Q: The target is a Crp/Fnr family transcriptional regulator from Bradyrhizobium: MEWIKPFMTERKYRRGDTLFKIHDTANEMFLTVTGKFLVKEINVEIPPGRLMGELGFLTPNNRRTGTVECIEDGQVLTITYERLLEIYFQSNQQFGYYILLLTSQRLLENNQRLQENISRLEATLAQEKAARETAAAHGIA

The starting minibinder is: SLERLAKKIAFISDAKFFLREMKENGSEGFSDEEYDEIEKSLEEYLEELMAAYEEEKLEAEEAQ

All structures and binding outcomes here are computed predictions, not measurements.

What does D14H/Y45A do in the first round?

A: Asp14, in the binder's first helix, hydrogen-bonds to the target's Tyr88, while Tyr45, in the second helix, rests against target Leu58. Predicted binding is weaker, so the starting design stays. His14 keeps the hydrogen bond and Ala45 still reaches Leu58. Alanine probably covers that leucine less well than a ring, but either mutation could be responsible.

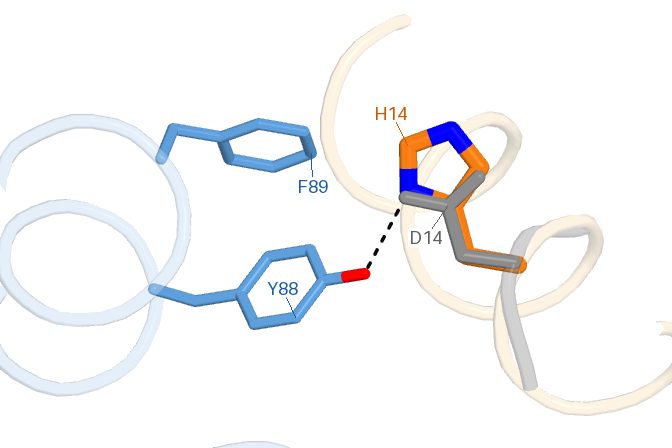
D14H near target Tyr88 and Phe89, with the old side chain gray, the new one orange and target residues blue. Throughout, dashed lines are the polar contacts of just the one model drawn; only those that persist from model to model count as bonds in the text.

Q: And E28Q/Y45R?

A: The binder's loop residue Glu28 touches target Leu101, and Tyr45 meets Leu58. This pair is expected to hurt and is dropped. Both new residues keep those partners, though a charged arginine may be a poor neighbor for leucine.

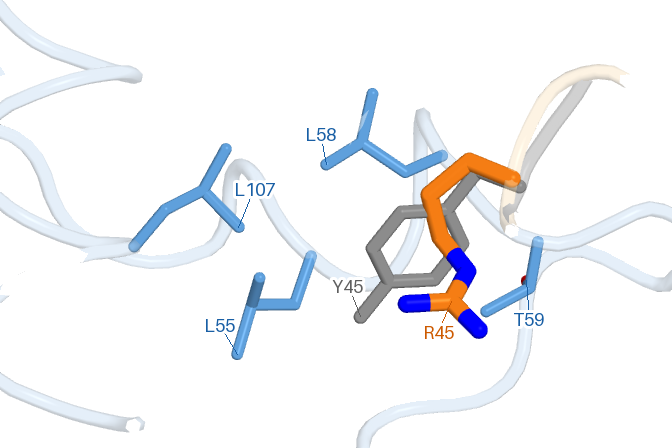
Y45R beside target Leu55, Leu58, Thr59 and Leu107.

Q: What about I38F?

A: Ile38, in the second helix, sits against the target's Ser104 and Leu108. Predicted binding weakens, so isoleucine stays. The ring adds target Leu107, but binder Ser41 loses that residue and its hydrogen bond to Asn111, and binder Phe30 leaves Ser104. The extra bulk seems to displace its neighbors.

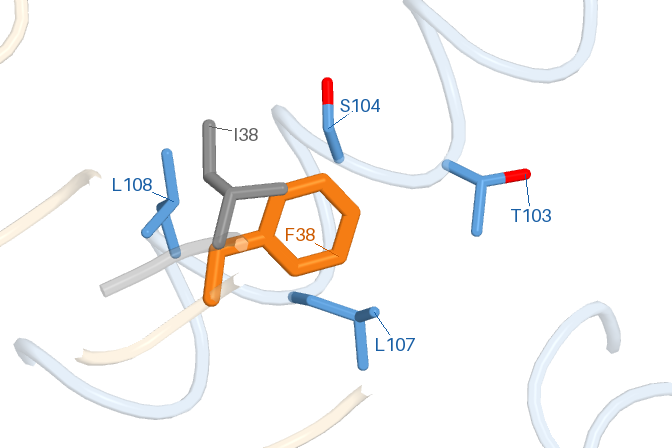
I38F with target Thr103, Ser104, Leu107 and Leu108.

Q: How does F11L/I12T fare?

A: In the first helix, Phe11 nestles among target Phe57, Leu85, Tyr88 and Gly96, and Ile12 touches Leu58. Predicted binding is far weaker, and the pair is discarded. The binder can no longer be placed reliably, so there are no contacts to read. Shrinking adjacent nonpolar side chains may remove an anchor.

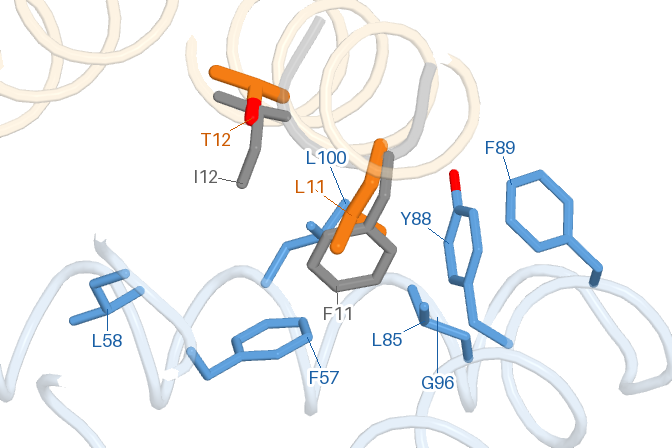
F11L/I12T with target Phe57, Leu58, Leu85, Tyr88, Phe89, Gly96 and Leu100.

Q: What happens with K7R?

A: Lys7, in the first helix, lies along the target's Leu85 and Phe89. Predicted binding is about the same, and lysine remains. Arginine keeps both contacts and hydrogen-bonds to the Leu85 backbone, a bond that may gain little over bonding to water.

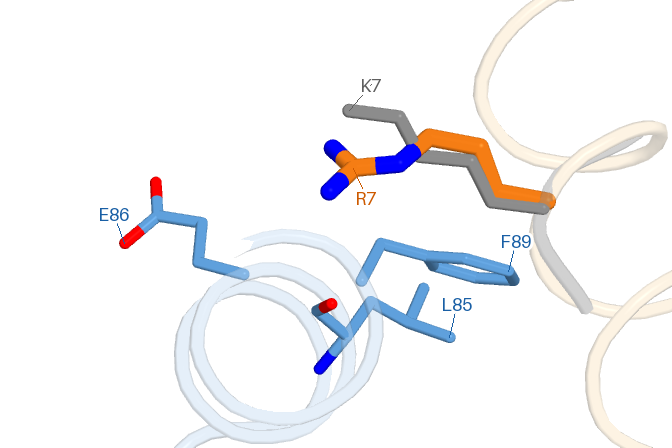
K7R near target Leu85, Glu86 and Phe89.

Q: And L49M?

A: Leu49, in the second helix, touches Pro60 in a target loop. The mutation is expected to make little difference and is not kept. Methionine also reaches target Leu58 and Thr59, but its flexibility may offset the added contact.

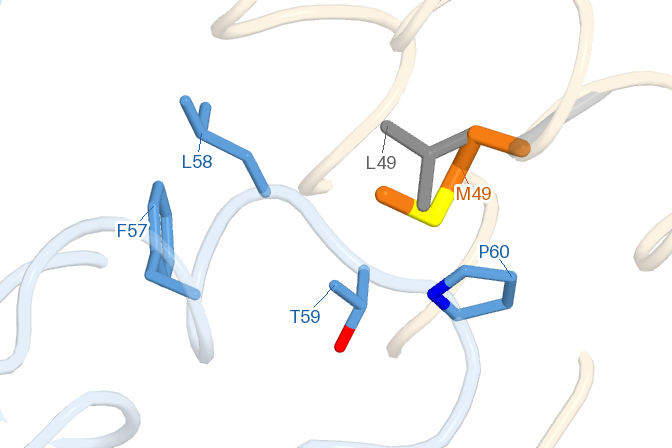
L49M against target Phe57, Leu58, Thr59 and Pro60.

Q: What does R4Y do?

A: Arg4, early in the first helix, only grazes target Leu85. Predicted binding is stronger, making this the best design so far. Tyrosine settles against the target's Tyr81, Glu82 and Leu85, probably covering helical surface that the flexible arginine leaves exposed.

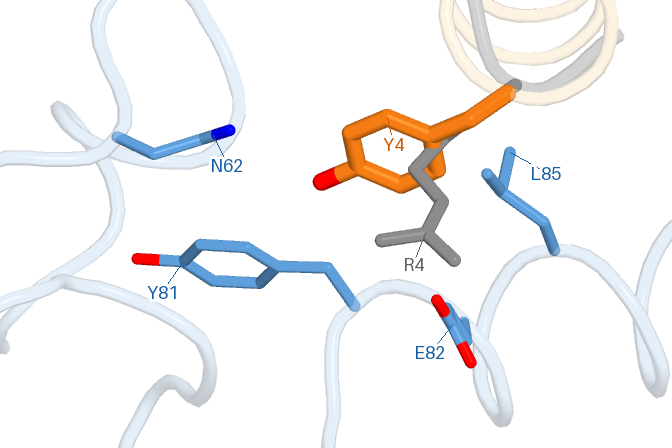
R4Y with target Asn62, Tyr81, Glu82 and Leu85.

Q: With Tyr4 in place, what about F18L/F30L/E37R/L49G?

A: First-helix Phe18 meets target Tyr97, loop residue Phe30 meets Ser104 and Leu108, second-helix Glu37 meets Leu108, and Leu49 now spans Leu58 to Pro60. The set is expected to hurt badly and is dropped. Leu18 keeps Tyr97 and adds Leu100, Arg37 shifts to Asn111, and Leu30 and Gly49 hardly reach the target. Lost nonpolar bulk is a plausible cause, and glycine may also loosen the helix.

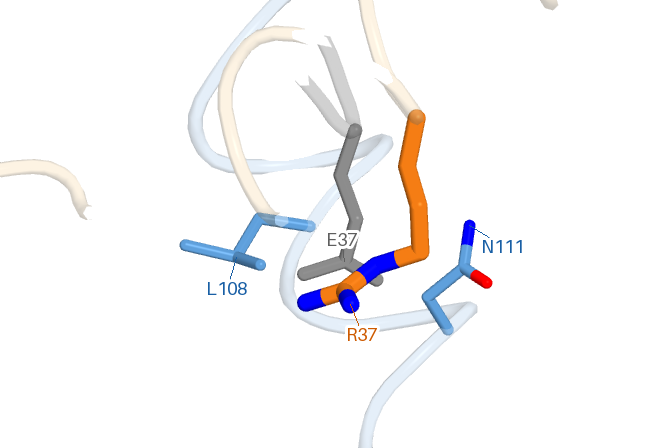
E37R near target Leu108 and Asn111.

Q: How does K7R/L42F turn out?

A: Lys7 lies along target Leu85 and Phe89, and second-helix Leu42 touches Leu107. The pair is expected to help and becomes the best design so far. Arg7 again bonds to the Leu85 backbone, while Phe42 spreads across target Leu100, Thr103 and Leu107. Since K7R alone changed little earlier, the ring's wider coverage is the likelier cause.

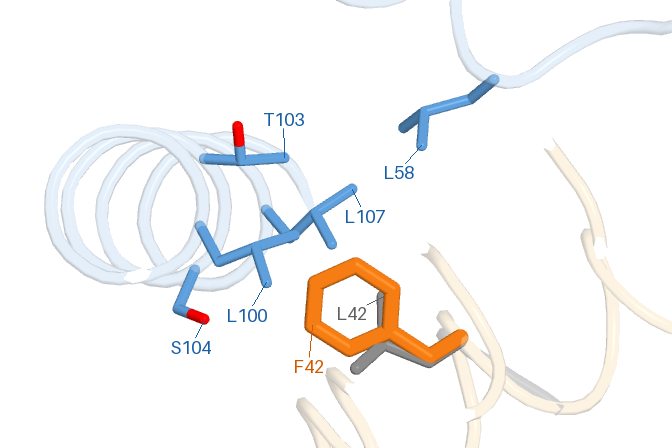
L42F with target Leu58, Leu100, Thr103, Ser104 and Leu107.

Q: What about F11L alone?

A: Phe11 now fills a pocket lined by target Phe57, Leu84, Leu85, Tyr88, Phe89, Gly96 and Leu100. Predicted binding becomes far weaker, so phenylalanine stays. Leucine retains only Phe57, Leu85 and Tyr88. It is nonpolar too, but apparently too small for this aromatic-rich pocket.

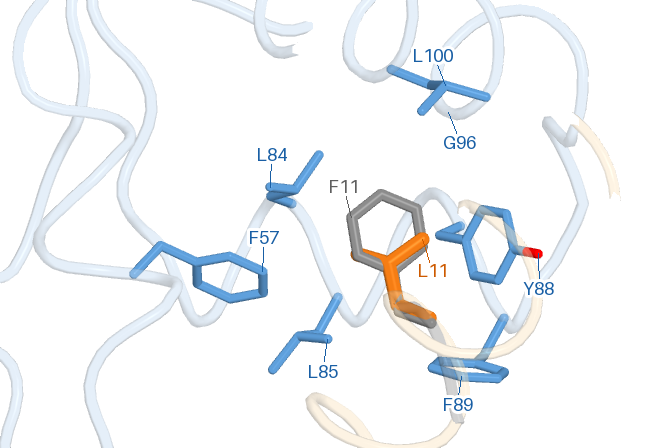
F11L amid target Phe57, Leu84, Leu85, Tyr88, Phe89, Gly96 and Leu100.

Q: And A15W/L19I?

A: In the first helix, Ala15 touches target Leu100 and Leu19 brushes Ser104. Together the mutations are expected to hurt, and neither is kept. Trp15 lodges among target Phe57, Ile99, Leu100 and Thr103 and hydrogen-bonds to the Gly96 backbone, while Ile19 meets Leu100. Binder Phe11 loses Leu100, so the newcomers may crowd that anchor.

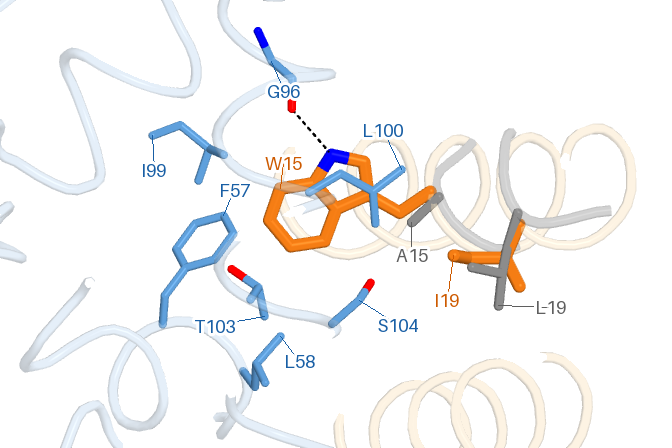
A15W/L19I with target Phe57, Leu58, Gly96, Ile99, Leu100, Thr103 and Ser104.

Q: What comes of A15W/G29I/E33D/E37I?

A: Ala15 touches target Leu100 and Glu37 touches Leu108, while Gly29 in the loop and Glu33 in the second helix have no lasting partner. Predicted binding is stronger, and this is now the best design so far. Here Trp15 lies against target Tyr97, Leu100 and Leu101 and hydrogen-bonds to Ser104. Ile29 reaches Leu101, Ile37 meets Leu108 and Asn111, and Asp33 stays out of contact. Better coverage of this leucine-rich helix may explain the gain, though no single mutation can be credited.

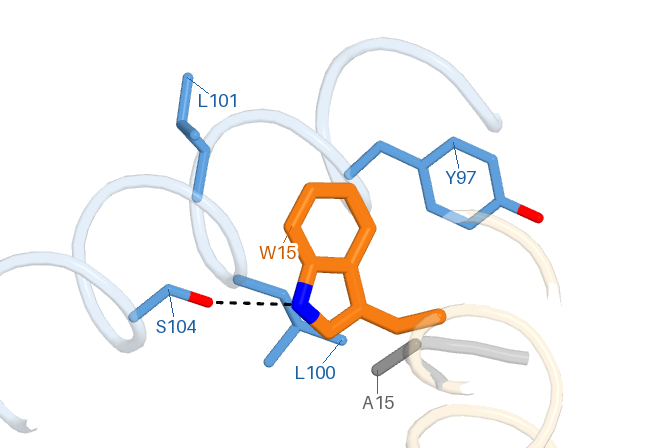
A15W beside target Tyr97, Leu100, Leu101 and Ser104.

Q: On that design, what does F18L do?

A: Phe18 rests against the target's Tyr97. The mutation is expected to hurt greatly and is rejected. Leucine scarcely reaches Tyr97, and binder Trp15 loses it too. The phenylalanine ring probably both pairs with the tyrosine and supports the packing nearby.

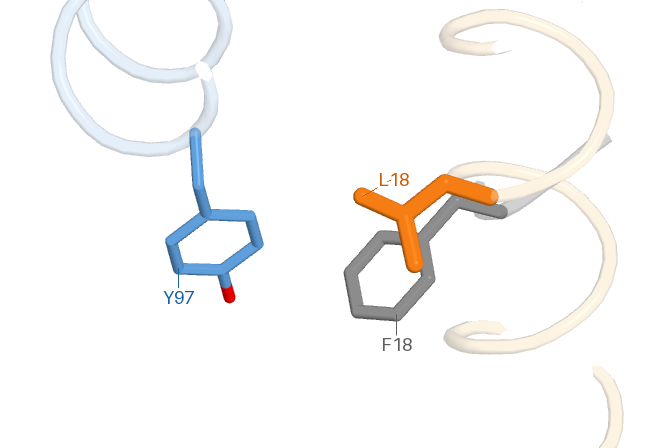
F18L next to target Tyr97.

Q: And R7H/S41N?

A: Arg7 lies along target Leu85 and Phe89, and second-helix Ser41 just skims Leu107. Predicted binding holds about level, and neither mutation is adopted. His7 keeps both partners and Asn41 sits more fully against Leu107, suggesting some tolerance at these positions.

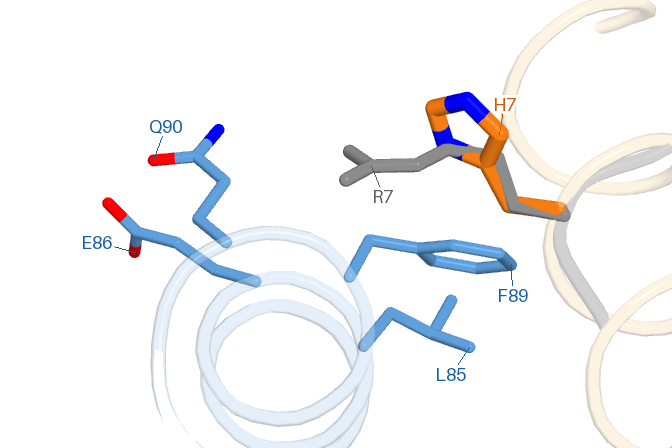
R7H near target Leu85, Glu86, Phe89 and Gln90.

Q: What about Y4E/D14G/E44N/Y45S?

A: Tyr4 covers target Asn62, Tyr81, Glu82 and Leu85, Asp14 bonds to Tyr88, Tyr45 meets Leu58, and second-helix Glu44 has no regular partner. Predicted binding is much weaker, so the set is dropped. Glu4 has only a hydrogen bond to Asn62, Gly14 nearly loses Tyr88, Asn44 remains free, and Ser45 touches Leu58 and bonds to its backbone. Binder Phe11 also loses part of its pocket. The new polar bonds apparently cannot replace the lost packing.

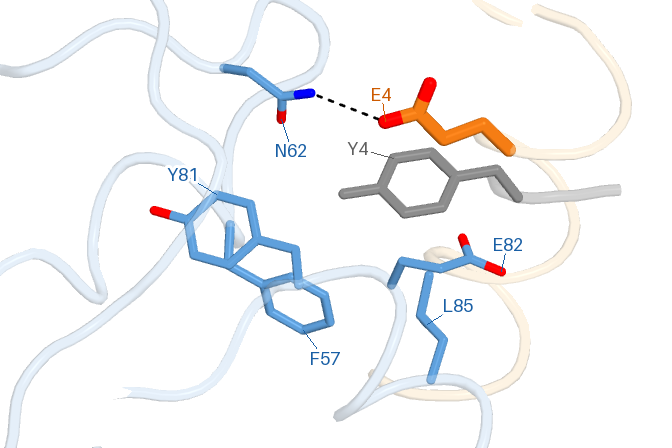
Y4E with target Phe57, Asn62, Tyr81, Glu82 and Leu85.

Q: How does F18T/E34Q/Y45S/E48S fare?

A: Phe18 meets target Tyr97, and along the second helix Glu34 touches Leu108, Tyr45 touches Leu58 and Glu48 touches Pro60. These mutations are expected to hurt severely and are discarded. Thr18 trades Tyr97 for Leu100, the others keep their partners, and Ser45 again bonds to the Leu58 backbone. Losing the ring at 18 probably contributes, given F18L.

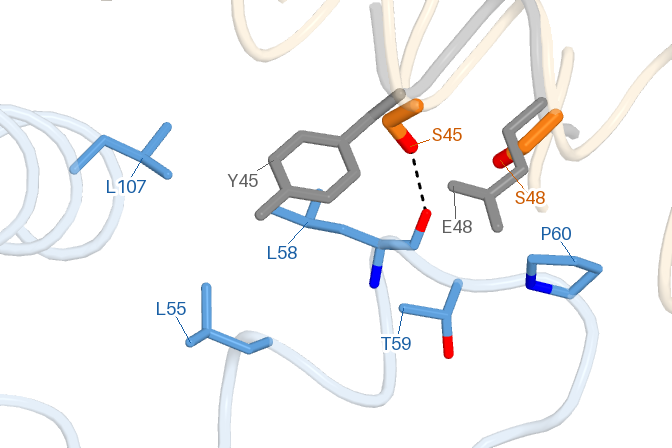
Y45S/E48S with target Leu55, Leu58, Thr59, Pro60 and Leu107.

Q: What happens with L5I/F11I?

A: First-helix Leu5 touches target Pro60, and Phe11 fills its pocket. Predicted binding falls sharply, so both original residues stay. Ile5 drifts out of contact, Ile11 misses target Leu84, Gly96 and Leu100, and binder Trp15 loses its bond to Ser104. As with F11L, an underfilled pocket is a likely cause, although L5I may add to it.

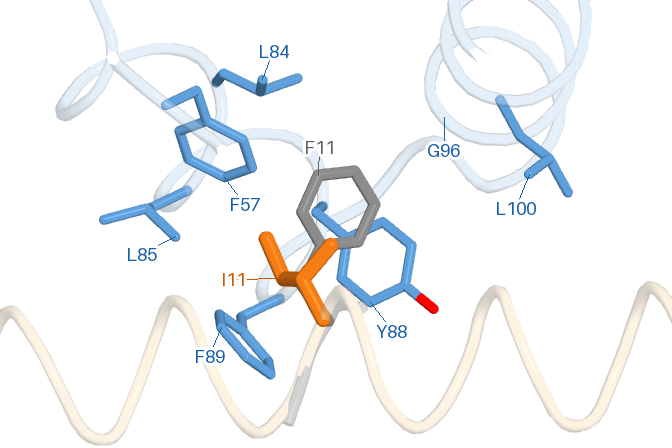
F11I amid target Phe57, Leu84, Leu85, Tyr88, Phe89, Gly96 and Leu100.

Q: And Y4M?

A: Tyr4 covers target Asn62, Tyr81, Glu82 and Leu85. Little change in binding is predicted, and tyrosine stays. Methionine keeps only Tyr81 and Leu85, which suggests that nonpolar contact with them matters more than having a ring.

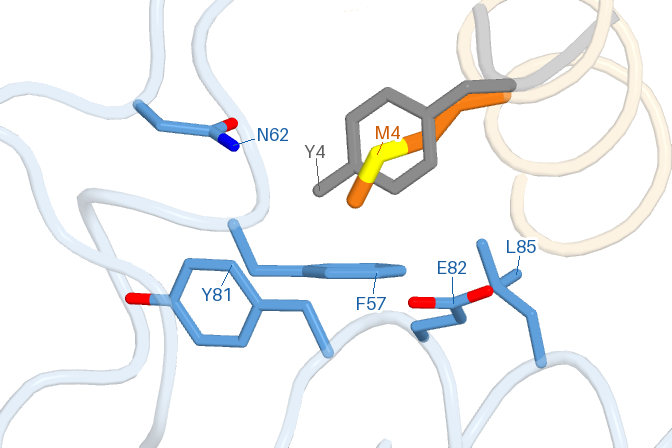
Y4M with target Phe57, Asn62, Tyr81, Glu82 and Leu85.

Q: What does E48D do?

A: Glu48 leans against the target's Pro60. The mutation is expected neither to help nor to hurt, and is not kept. The shorter aspartate almost loses the proline, so that contact probably contributes little.

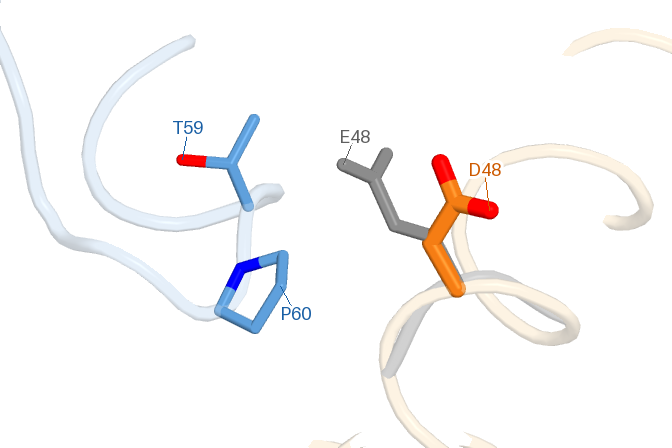
E48D near target Thr59 and Pro60.

Q: Which design is best overall?

A: It is the one carrying R4Y/K7R/A15W/G29I/E33D/E37I/L42F, with a confidently modelled interface and far stronger predicted binding than the start. Its sequence is: SLEYLARKIAFISDWKFFLREMKENGSEIFSDDEYDIIEKSFEEYLEELMAAYEEEKLEAEEAQ

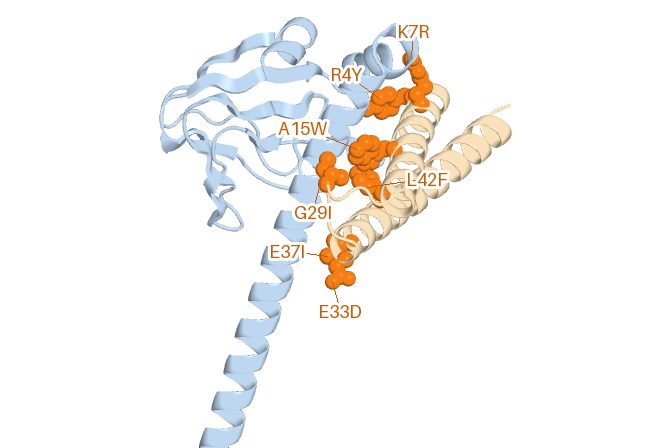
The whole final complex, with the target pale blue, the binder pale orange and side chains that differ from the start as orange spheres.

Q: What does this target want from a binder?

A: The predictions favor two phenylalanines on the binder's first helix: Phe11 in the pocket around target Phe57, Leu85 and Tyr88, and Phe18 against Tyr97. They also favor tyrosine or methionine at binder position 4, covering target Tyr81 and Leu85. Position 7 accepts lysine, arginine or histidine. Binder Lys8 hydrogen-bonds to target Phe57, Thr59 and Asn62, but is never varied.

Along the target helix from Leu100 to Leu108, the predictions favor nonpolar coverage from binder Phe42 and, as a group, Trp15, Ile29 and Ile37. Tryptophan's value seems to depend on its neighbors. Binder Tyr45 looks worth keeping against target Leu58, though it is never changed alone.

They disfavor smaller side chains at binder positions 11 and 18, phenylalanine at 38, and sets of mutations that trade nonpolar packing for small or polar residues, even when new hydrogen bonds form.